The target was a zinc-ribbon domain-containing protein from Pseudomonas protegens, possibly just one domain of it.

Target sequence (residues unprefixed below): MRSNIKAMKNMARARGGDCLSKEYVDSATKLQWQCSIGHTWYAIPHSITQGRWCPECSFLAKCRNEQKRRRYL

Starting antibody Fv (heavy chain H:, light chain L:, each numbered sequentially): VH: EVQLLESGPGLVKPSQTLSLTCTVSGGSISSRGYRWSWIRQHPGKGLEWIGYIFYDGNTYYNPSLKSRVAMSVDTSKNQFSLTLSSVTAADTAVYYCARLGRFGPGFDIWGQGTLVTVSS VL: DIQMTQSPSSLSASVGDRVTIACRASQSIHRLLNWYQQKPGKAPKLLIYAASRLQSGVPSRFSGSGSGTDFTLTISSVRPEDFATYFCQQSFNVSFTFGQGTKVDIK

This is the structural model for those sequences.
């Protein structure tokens, strides 16, 4: 399947988010992503297809202090 | 801990509407970022995703079922619901509600499942 | 829709055996593949996401590998509690799709 911006938006929807960029160029050109909580970041599509997602949510998942994690949740 | 429980009639006649409710306990359906999903398992076949809903009512449905499916959420009762119209024997399945996690794209919490049989 | 095909449909194993289950996608899903375990009469349980990342609380004897169209779930030394049916599921696109399952029975 060829990639385009509609495909990027559909892939983001699988994660509960969106792709906010207007145009897809290739798998190594950064796009703007949004997670289900509303965080936004820039990443190349390749990173997303390798399983990476929101870096802020990833930081929250790795917090050593359960009380800090609950505060963000 | 968060738990999900399906409820609704176990027997539905052909052409009628199947209605199910999932009650969330041990946590809030309004917790940001989670998606609340229905998945069914056909006898002798596999799992089929039906759709998911956010707590604000935004929905996405399996295209193969979209014309017959509606989902809703009631945050005051901590519940979300499924209706599937014009049922046939092909809709006989165990229906699960499940949560999609915020990080990692998997169904991380499931209800126990409820069998719905479509029969005359 | 992206079809997910598992092999074998079933297998028999003894406690301590290494078990390998394959999953193939009809098109590239990159690394966006999950694995679930389902015991009789119970709901599925998430084991692995993003092809190889273990869900919290899942024993390290479970591992996943693969990218593109071909994926593998491995149980390094099967335990009595591991006799179950295993499903793969693509998380690349909505509508999510599942493999047909692989039943692992005691030999």
């Amino acid at each position: 399947m060829r990639s385009n911006i509609k495909a990027m938006k559909n892939m983001a929807r699988a994660r509960g988010g969106d792709c906010l960029s207007k145009e897809y160029v290739d798998s190594a050109t950064k796009l703007q992503w949004q997670c289900s909580i509303g965080h936004t970041w820039y990443a190349i599509p390749h990173s997303i297809t390798q399983g990476r997602w929101c870096p802020e949510c990833s930081f929250l998942a790795k917090c050593r202090n359960e009380q800090k994690r609950r505060r963000y949740l | 801990e968060v738990q999900l429980l399906e409820s609704g009639p176990g027997l539905v006649k052909p052409s009628q509407t199947l209605s199910l409710t999932c009650t969330v306990s041990g946590g809030s359906i309004s917790s940001r970022g989670y998606r609340w999903s229905w998945i069914r398992q056909h006898p002798g076949k596999g799992l089929e995703w039906i759709g998911y809903i956010f707590y604000d009512g935004n929905t996405y449905y399996n295209p193969s079922l979209k014309s017959r499916v509606a989902m809703s959420v009631d945050t005051s009762k901590n519940q979300f619901s499924l209706t599937l119209s014009s049922v046939t024997a092909a809709d006989t399945a165990v229906y699960y509600c499940a949560r999609l996690g915020r990080f990692g794209p998997g169904f991380d919490i499931w209800g126990q499942g409820t069998l719905v049989t479509v029969s005359s | 829709d992206i079809q997910m095909t598992q092999s074998p449909s079933s297998l028999s194993a003894s406690v301590g055996d290494r078990v390998t289950i394959a999953c193939r996608a009809s098109q590239s899903i990159h690394r966006l593949l999950n694995w679930y375990q389902q015991k009789p009469g119970k709901a599925p349980k998430l084991l692995i996401y993003a092809a190889s990342r273990l869900q919290s609380g899942v024993p390290s004897r479970f591992s996943g590998s693969g990218s593109g169209t071909d994926f593998t779930l491995t149980i390094s030394s099967v335990r009595p509690e591991d006799f179950a049916t295993y499903f793969c599921q693509q998380s690349f696109n909505v509508s999510f799709t599942f493999g047909q399952g692989t039943k692992v029975d005691i030999k």

All structures and binding effects described here were predicted by computation, and none was measured.

The first mutant was L:S91→Y in CDR-L3, where the serine only grazed A14. It was predicted to bind far better and became the template. The tyrosine lay against R15, so the ring probably filled space that serine could not reach. An aromatic face suits the long, flat-tipped side chain of arginine.

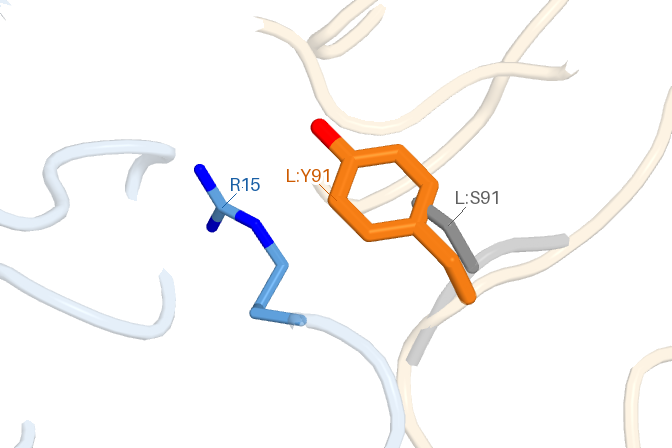
L:S91→Y beside target R15, with the old side chain in gray, the new one in orange and target residues in blue. These views use one predicted model apiece and draw its polar contacts as dashes; the description keeps to bonds found in a majority of the models.

Next came H:R35→T + L:R31→M. H:R35, in CDR-H1, hydrogen-bonded to the A14 backbone and rested on R15 and G16. L:R31, in CDR-L1, made a backbone-to-backbone hydrogen bond with T49 and leaned on Q50. Predicted affinity decreased sharply, and the template stayed. The model found no reliable placement for this mutant. Threonine is presumably too short to replace the arginine's backbone contact, but the damage could have come from either swap.

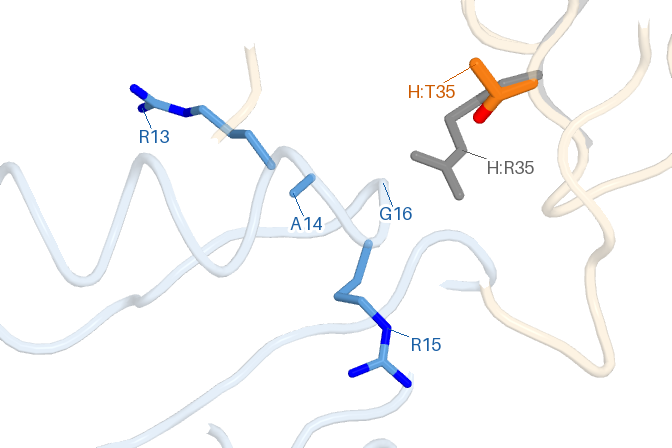
H:R35→T laid onto the template's pose, with target R13, A14, R15 and G16.

H:R32→G + L:H30→Y also changed both CDR1 loops. H:R32 lay along I37 and hydrogen-bonded to its backbone, while L:H30 sat against T49. The predicted effect was negative, so the pair was dropped. The tyrosine still met T49, but the glycine had no lasting contact. H:F103 also lost L60, and L:V94 lost its backbone bond to N10. Giving up the hold on I37 was a plausible cause, though this pair alone could not establish it.

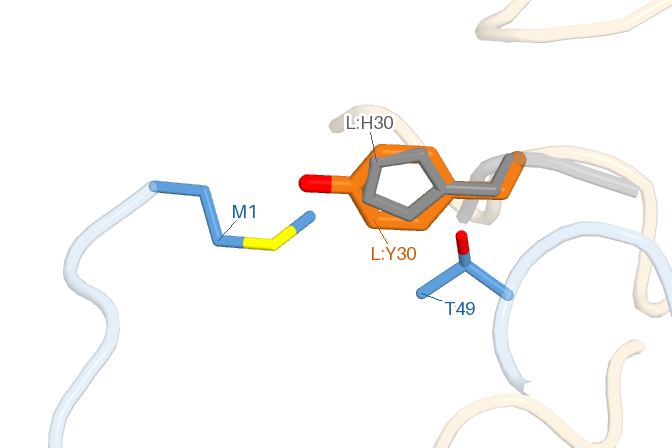
L:H30→Y with target M1 and T49.

L:R31→F put an aromatic ring at the position that bonded to the T49 backbone and touched Q50. By the model, this mutant was much less likely to bind, and it was discarded. No trustworthy pose emerged. A rigid, bulky ring may fit poorly where the two backbones come so close.

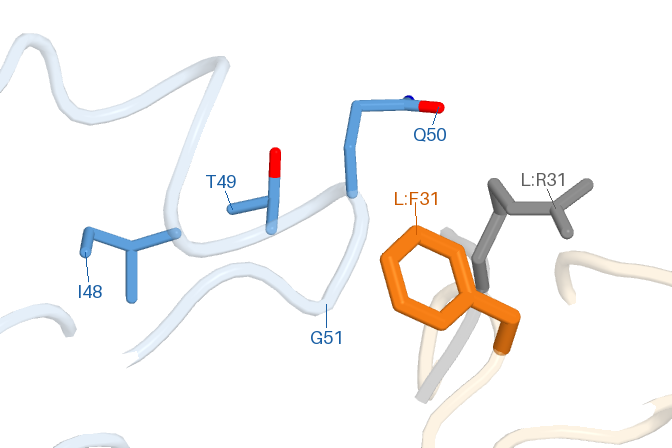
L:R31→F with target I48, T49, Q50 and G51.

L:H30→Y was then tried alone, again replacing the histidine against T49. This was computed to be favorable, and it joined L:Y91 in the template. The tyrosine kept the T49 contact and L:F92 picked up M1, although H:P105 lost R15 and L:V94 lost its bond to N10. The larger ring may cover T49 better. The result also pointed to H:R32→G as the harmful half of the earlier pair.

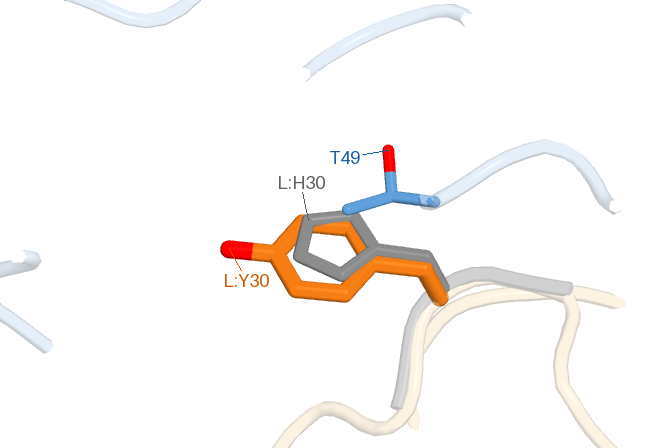
L:H30→Y next to target T49.

H:G33→S added a side chain to a CDR-H1 glycine whose backbone hydrogen-bonded to S36. The mutant was predicted to bind worse and was not kept. The bond disappeared, and the serine merely brushed S36 and I37. L:R31 gained a hydrogen bond to Q50, but H:F103 lost R64 and L:F92 lost M1. Glycine probably permits a close approach or a backbone shape that even serine disturbs.

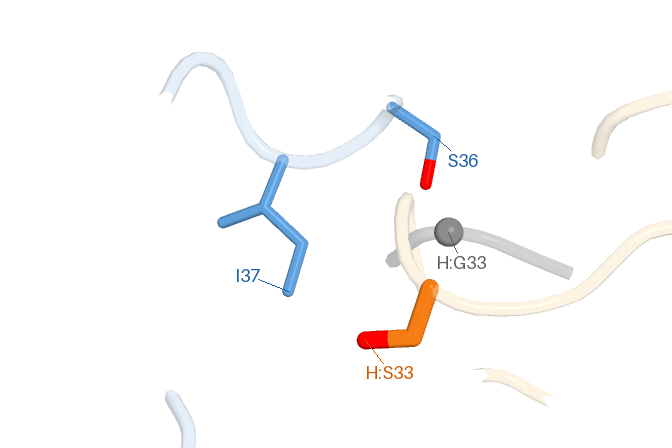
H:G33→S with target S36 and I37.

L:R31→N offered a smaller, neutral, polar residue in place of the arginine at T49 and Q50. Predicted affinity decreased, leaving the template unchanged. Asparagine made only glancing contact with Q50 and G51, and the T49 bond was gone. Contacts shifted elsewhere too, with H:R35 trading the backbone of R15 for that of R13 and L:L32 losing M11. Although the T49 bond used only backbone atoms, the arginine side chain may have helped hold them in register.

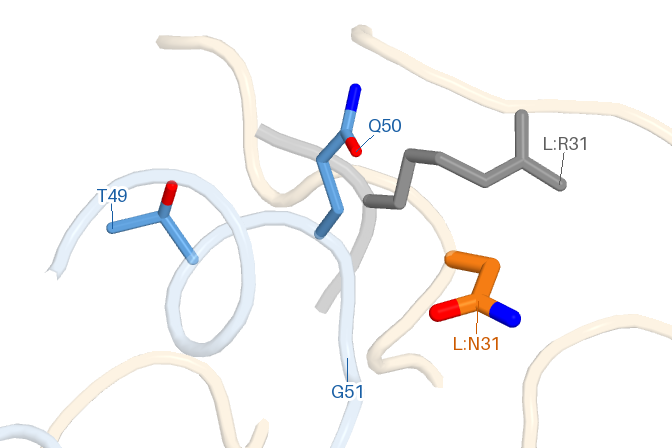
L:R31→N with target T49, Q50 and G51.

H:Y60→D replaced a CDR-H2 tyrosine that lay against R13 and hydrogen-bonded to it. The predicted effect was neutral, and the template kept its tyrosine. Aspartate stayed in contact and formed a salt bridge with R13, which also gained a hydrogen bond from H:N58. One adequate way of holding this arginine had apparently been exchanged for another.

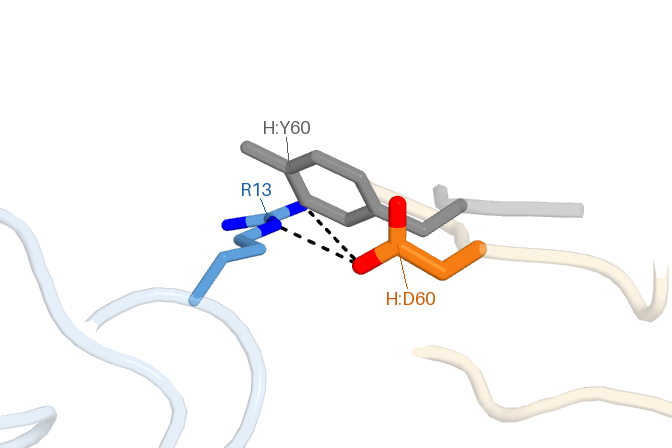
H:Y60→D beside target R13.

L:R53→N altered a CDR-L2 arginine that had no persistent contact with the target. Predicted affinity hardly moved, and the swap was left out. Asparagine made no stable contact either, while L:L32 gained R15 and L:F92 lost M1. The position seemed too peripheral for its charge to matter much.

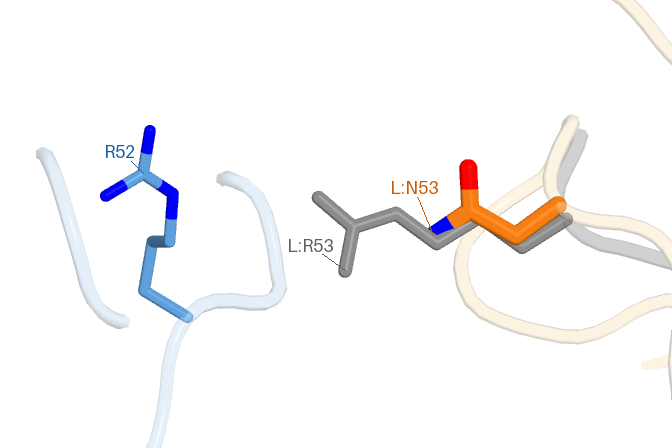
L:R53→N with target R52.

L:R31→D reversed the charge of the residue that engaged T49 and Q50. It was computed to be unfavorable and was set aside. Aspartate found a salt bridge with R71 but gave up both original contacts. Despite some new packing elsewhere, H:G33 lost its bond to S36, H:R35 its bond to R15, and H:F103 its contact with R64. As with asparagine, the short side chain seemed unable to maintain the fit at T49, and a new ion pair did not compensate.

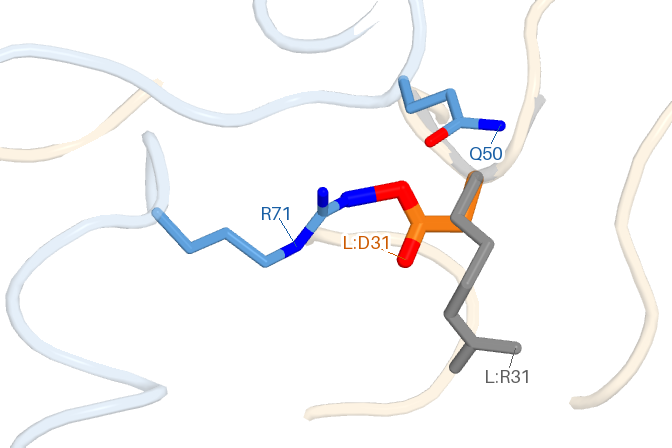
L:R31→D with target Q50 and R71, the template laid onto the mutant's pose.

H:R102→P + L:V94→P placed a proline in each CDR3. H:R102 touched I37 but sat near the like-charged R64, and L:V94 rested on R13 and A14. This mutant was predicted to bind better and became the template. H:P102 kept I37 without the charge, and L:P94 covered N10 as well as R13 and A14. H:F103 also reached I37, and the framework residue H:E1 formed a salt bridge with K68. Less repulsion, wider packing and stiffer loops could all have helped, but neither proline was tested alone.

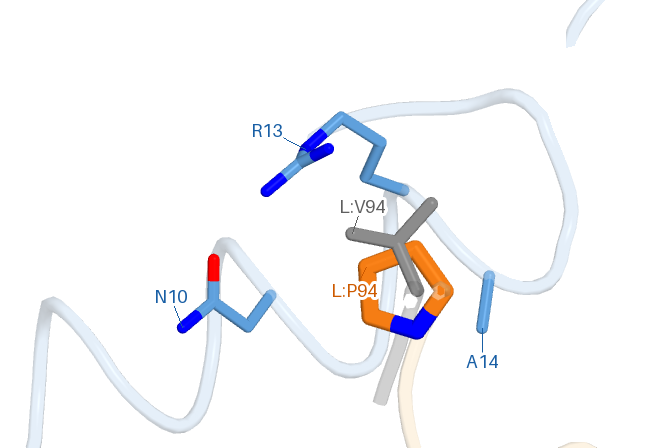
L:V94→P with target N10, R13 and A14.

L:Y30→R + L:L32→M changed both neighbors of L:R31. The tyrosine contacted T49, and the leucine bridged M11 and T49. The predicted effect was strongly negative, and both swaps were rejected. The model could not dock the mutant convincingly. Two flexible side chains, one of them positive against an already basic target, may have loosened the packing around T49, but their separate effects remained unknown.

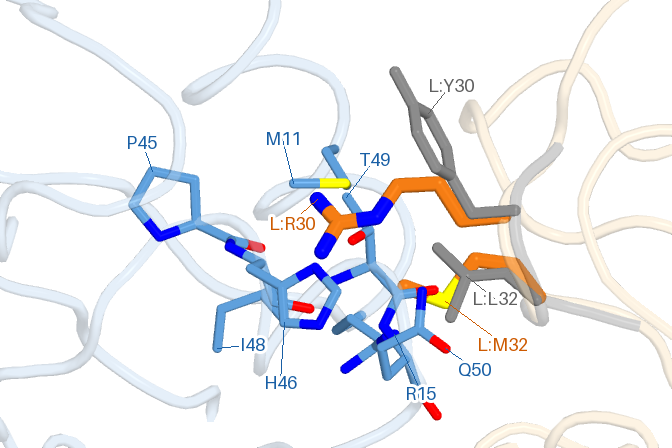
L:Y30→R + L:L32→M laid onto the template's pose, with target M11, R15, P45, H46, I48, T49 and Q50.

H:F103→L shrank a CDR-H3 residue that spanned I37, C57, L60, A61 and R64. The mutant was predicted to bind about as well, and phenylalanine stayed. Leucine touched only C57 and S58, and the H:E1 salt bridge to K68 vanished. The contacts did not explain why so much could be lost at no evident cost, though a smaller hydrophobic group may simply be enough here.

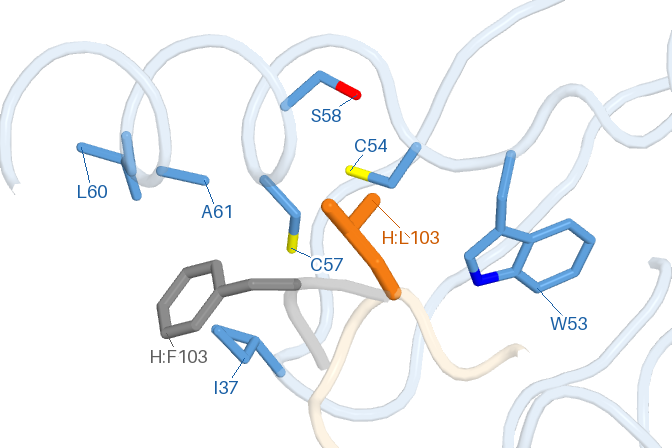
H:F103→L with target I37, W53, C54, C57, S58, L60 and A61.

L:F92→L made the same substitution in CDR-L3, where the ring sat on M11. Predicted affinity was essentially unchanged, so the template stood. Leucine also nestled against M11, suggesting that this methionine needed a nonpolar partner but not necessarily an aromatic one.

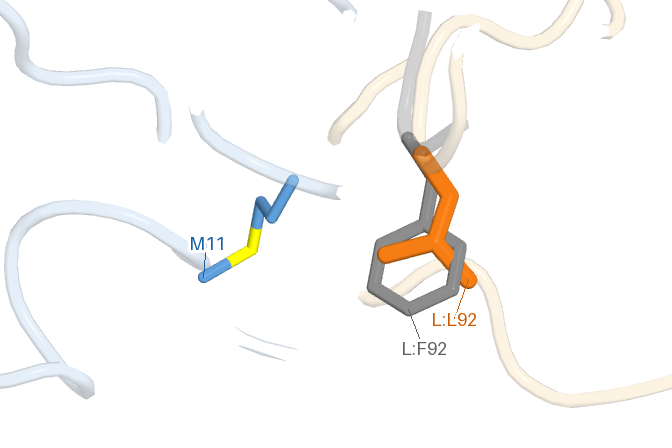
L:F92→L beside target M11.

H:Y52→F + L:F96→Y removed one hydroxyl and added another. H:Y52, in CDR-H2, hydrogen-bonded to the R13 backbone, and L:F96, in CDR-L3, lay against A14. The pair was computed to be neutral and was not adopted. H:F52 scarcely reached R13, whereas L:Y96 kept its packing and added a hydrogen bond to the A14 backbone. The H:E1 salt bridge was again lost. The two hydrogen bonds may have offset each other, or neither may have mattered much.

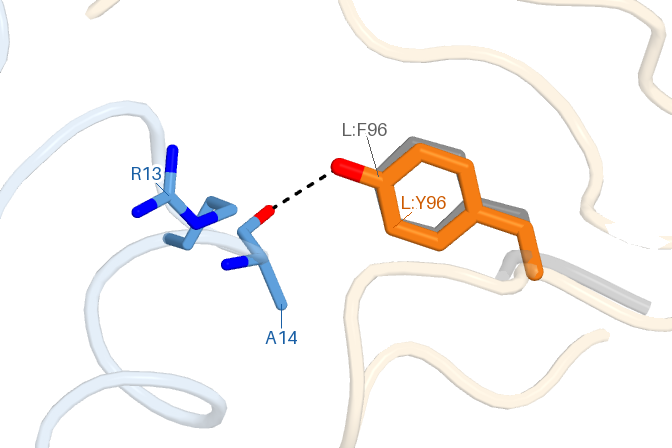
L:F96→Y with target R13 and A14.

The best design overall carried L:S91→Y + L:H30→Y + H:R102→P + L:V94→P. It was predicted to bind far better than the starting antibody, with a confidently modelled interface.

Final sequence: VH: EVQLLESGPGLVKPSQTLSLTCTVSGGSISSRGYRWSWIRQHPGKGLEWIGYIFYDGNTYYNPSLKSRVAMSVDTSKNQFSLTLSSVTAADTAVYYCARLGPFGPGFDIWGQGTLVTVSS VL: DIQMTQSPSSLSASVGDRVTIACRASQSIYRLLNWYQQKPGKAPKLLIYAASRLQSGVPSRFSGSGSGTDFTLTISSVRPEDFATYFCQQYFNPSFTFGQGTKVDIK

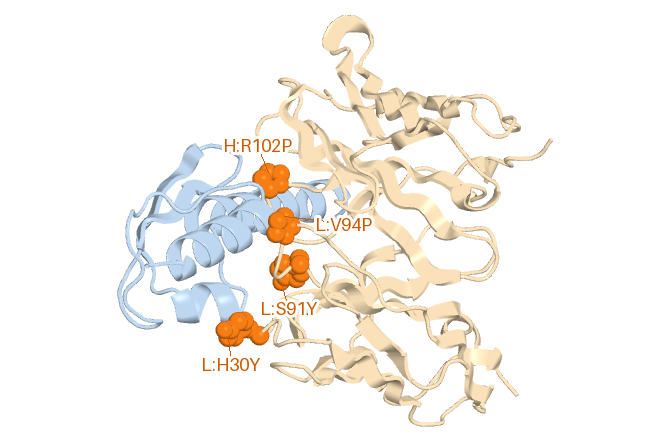
The whole final complex, with the target in pale blue, the binder in pale orange and side chains that differ from the start as orange spheres.

Taken together, the predictions favored a binder that held three parts of this target. On the helix containing N10 to R15, they favored tyrosine at L:91 against R15, by far the largest gain from one swap, and a hydrophobic residue at L:92 against M11. H:R35 bonded to the backbone at the end of that helix and looked worth keeping, although it was never changed alone. At T49 and Q50, they favored tyrosine at L:30 and arginine at L:31, with leucine retained at L:32. At S36, I37 and the neighboring helix from C57 to R64, they favored arginine at H:32, glycine at H:33 and a hydrophobic residue at H:103. Prolines at H:102 and L:94 were favored as a pair.

The main things to avoid, by the model, were replacing L:R31, adding a side chain at H:33, stripping the one from H:32, and putting arginine and methionine together at L:30 and L:32. Acidic swaps brought no predicted gain despite the target's positive charge, even when they formed salt bridges. The predictions instead favored close packing around an intact set of hydrogen bonds to the target's backbone.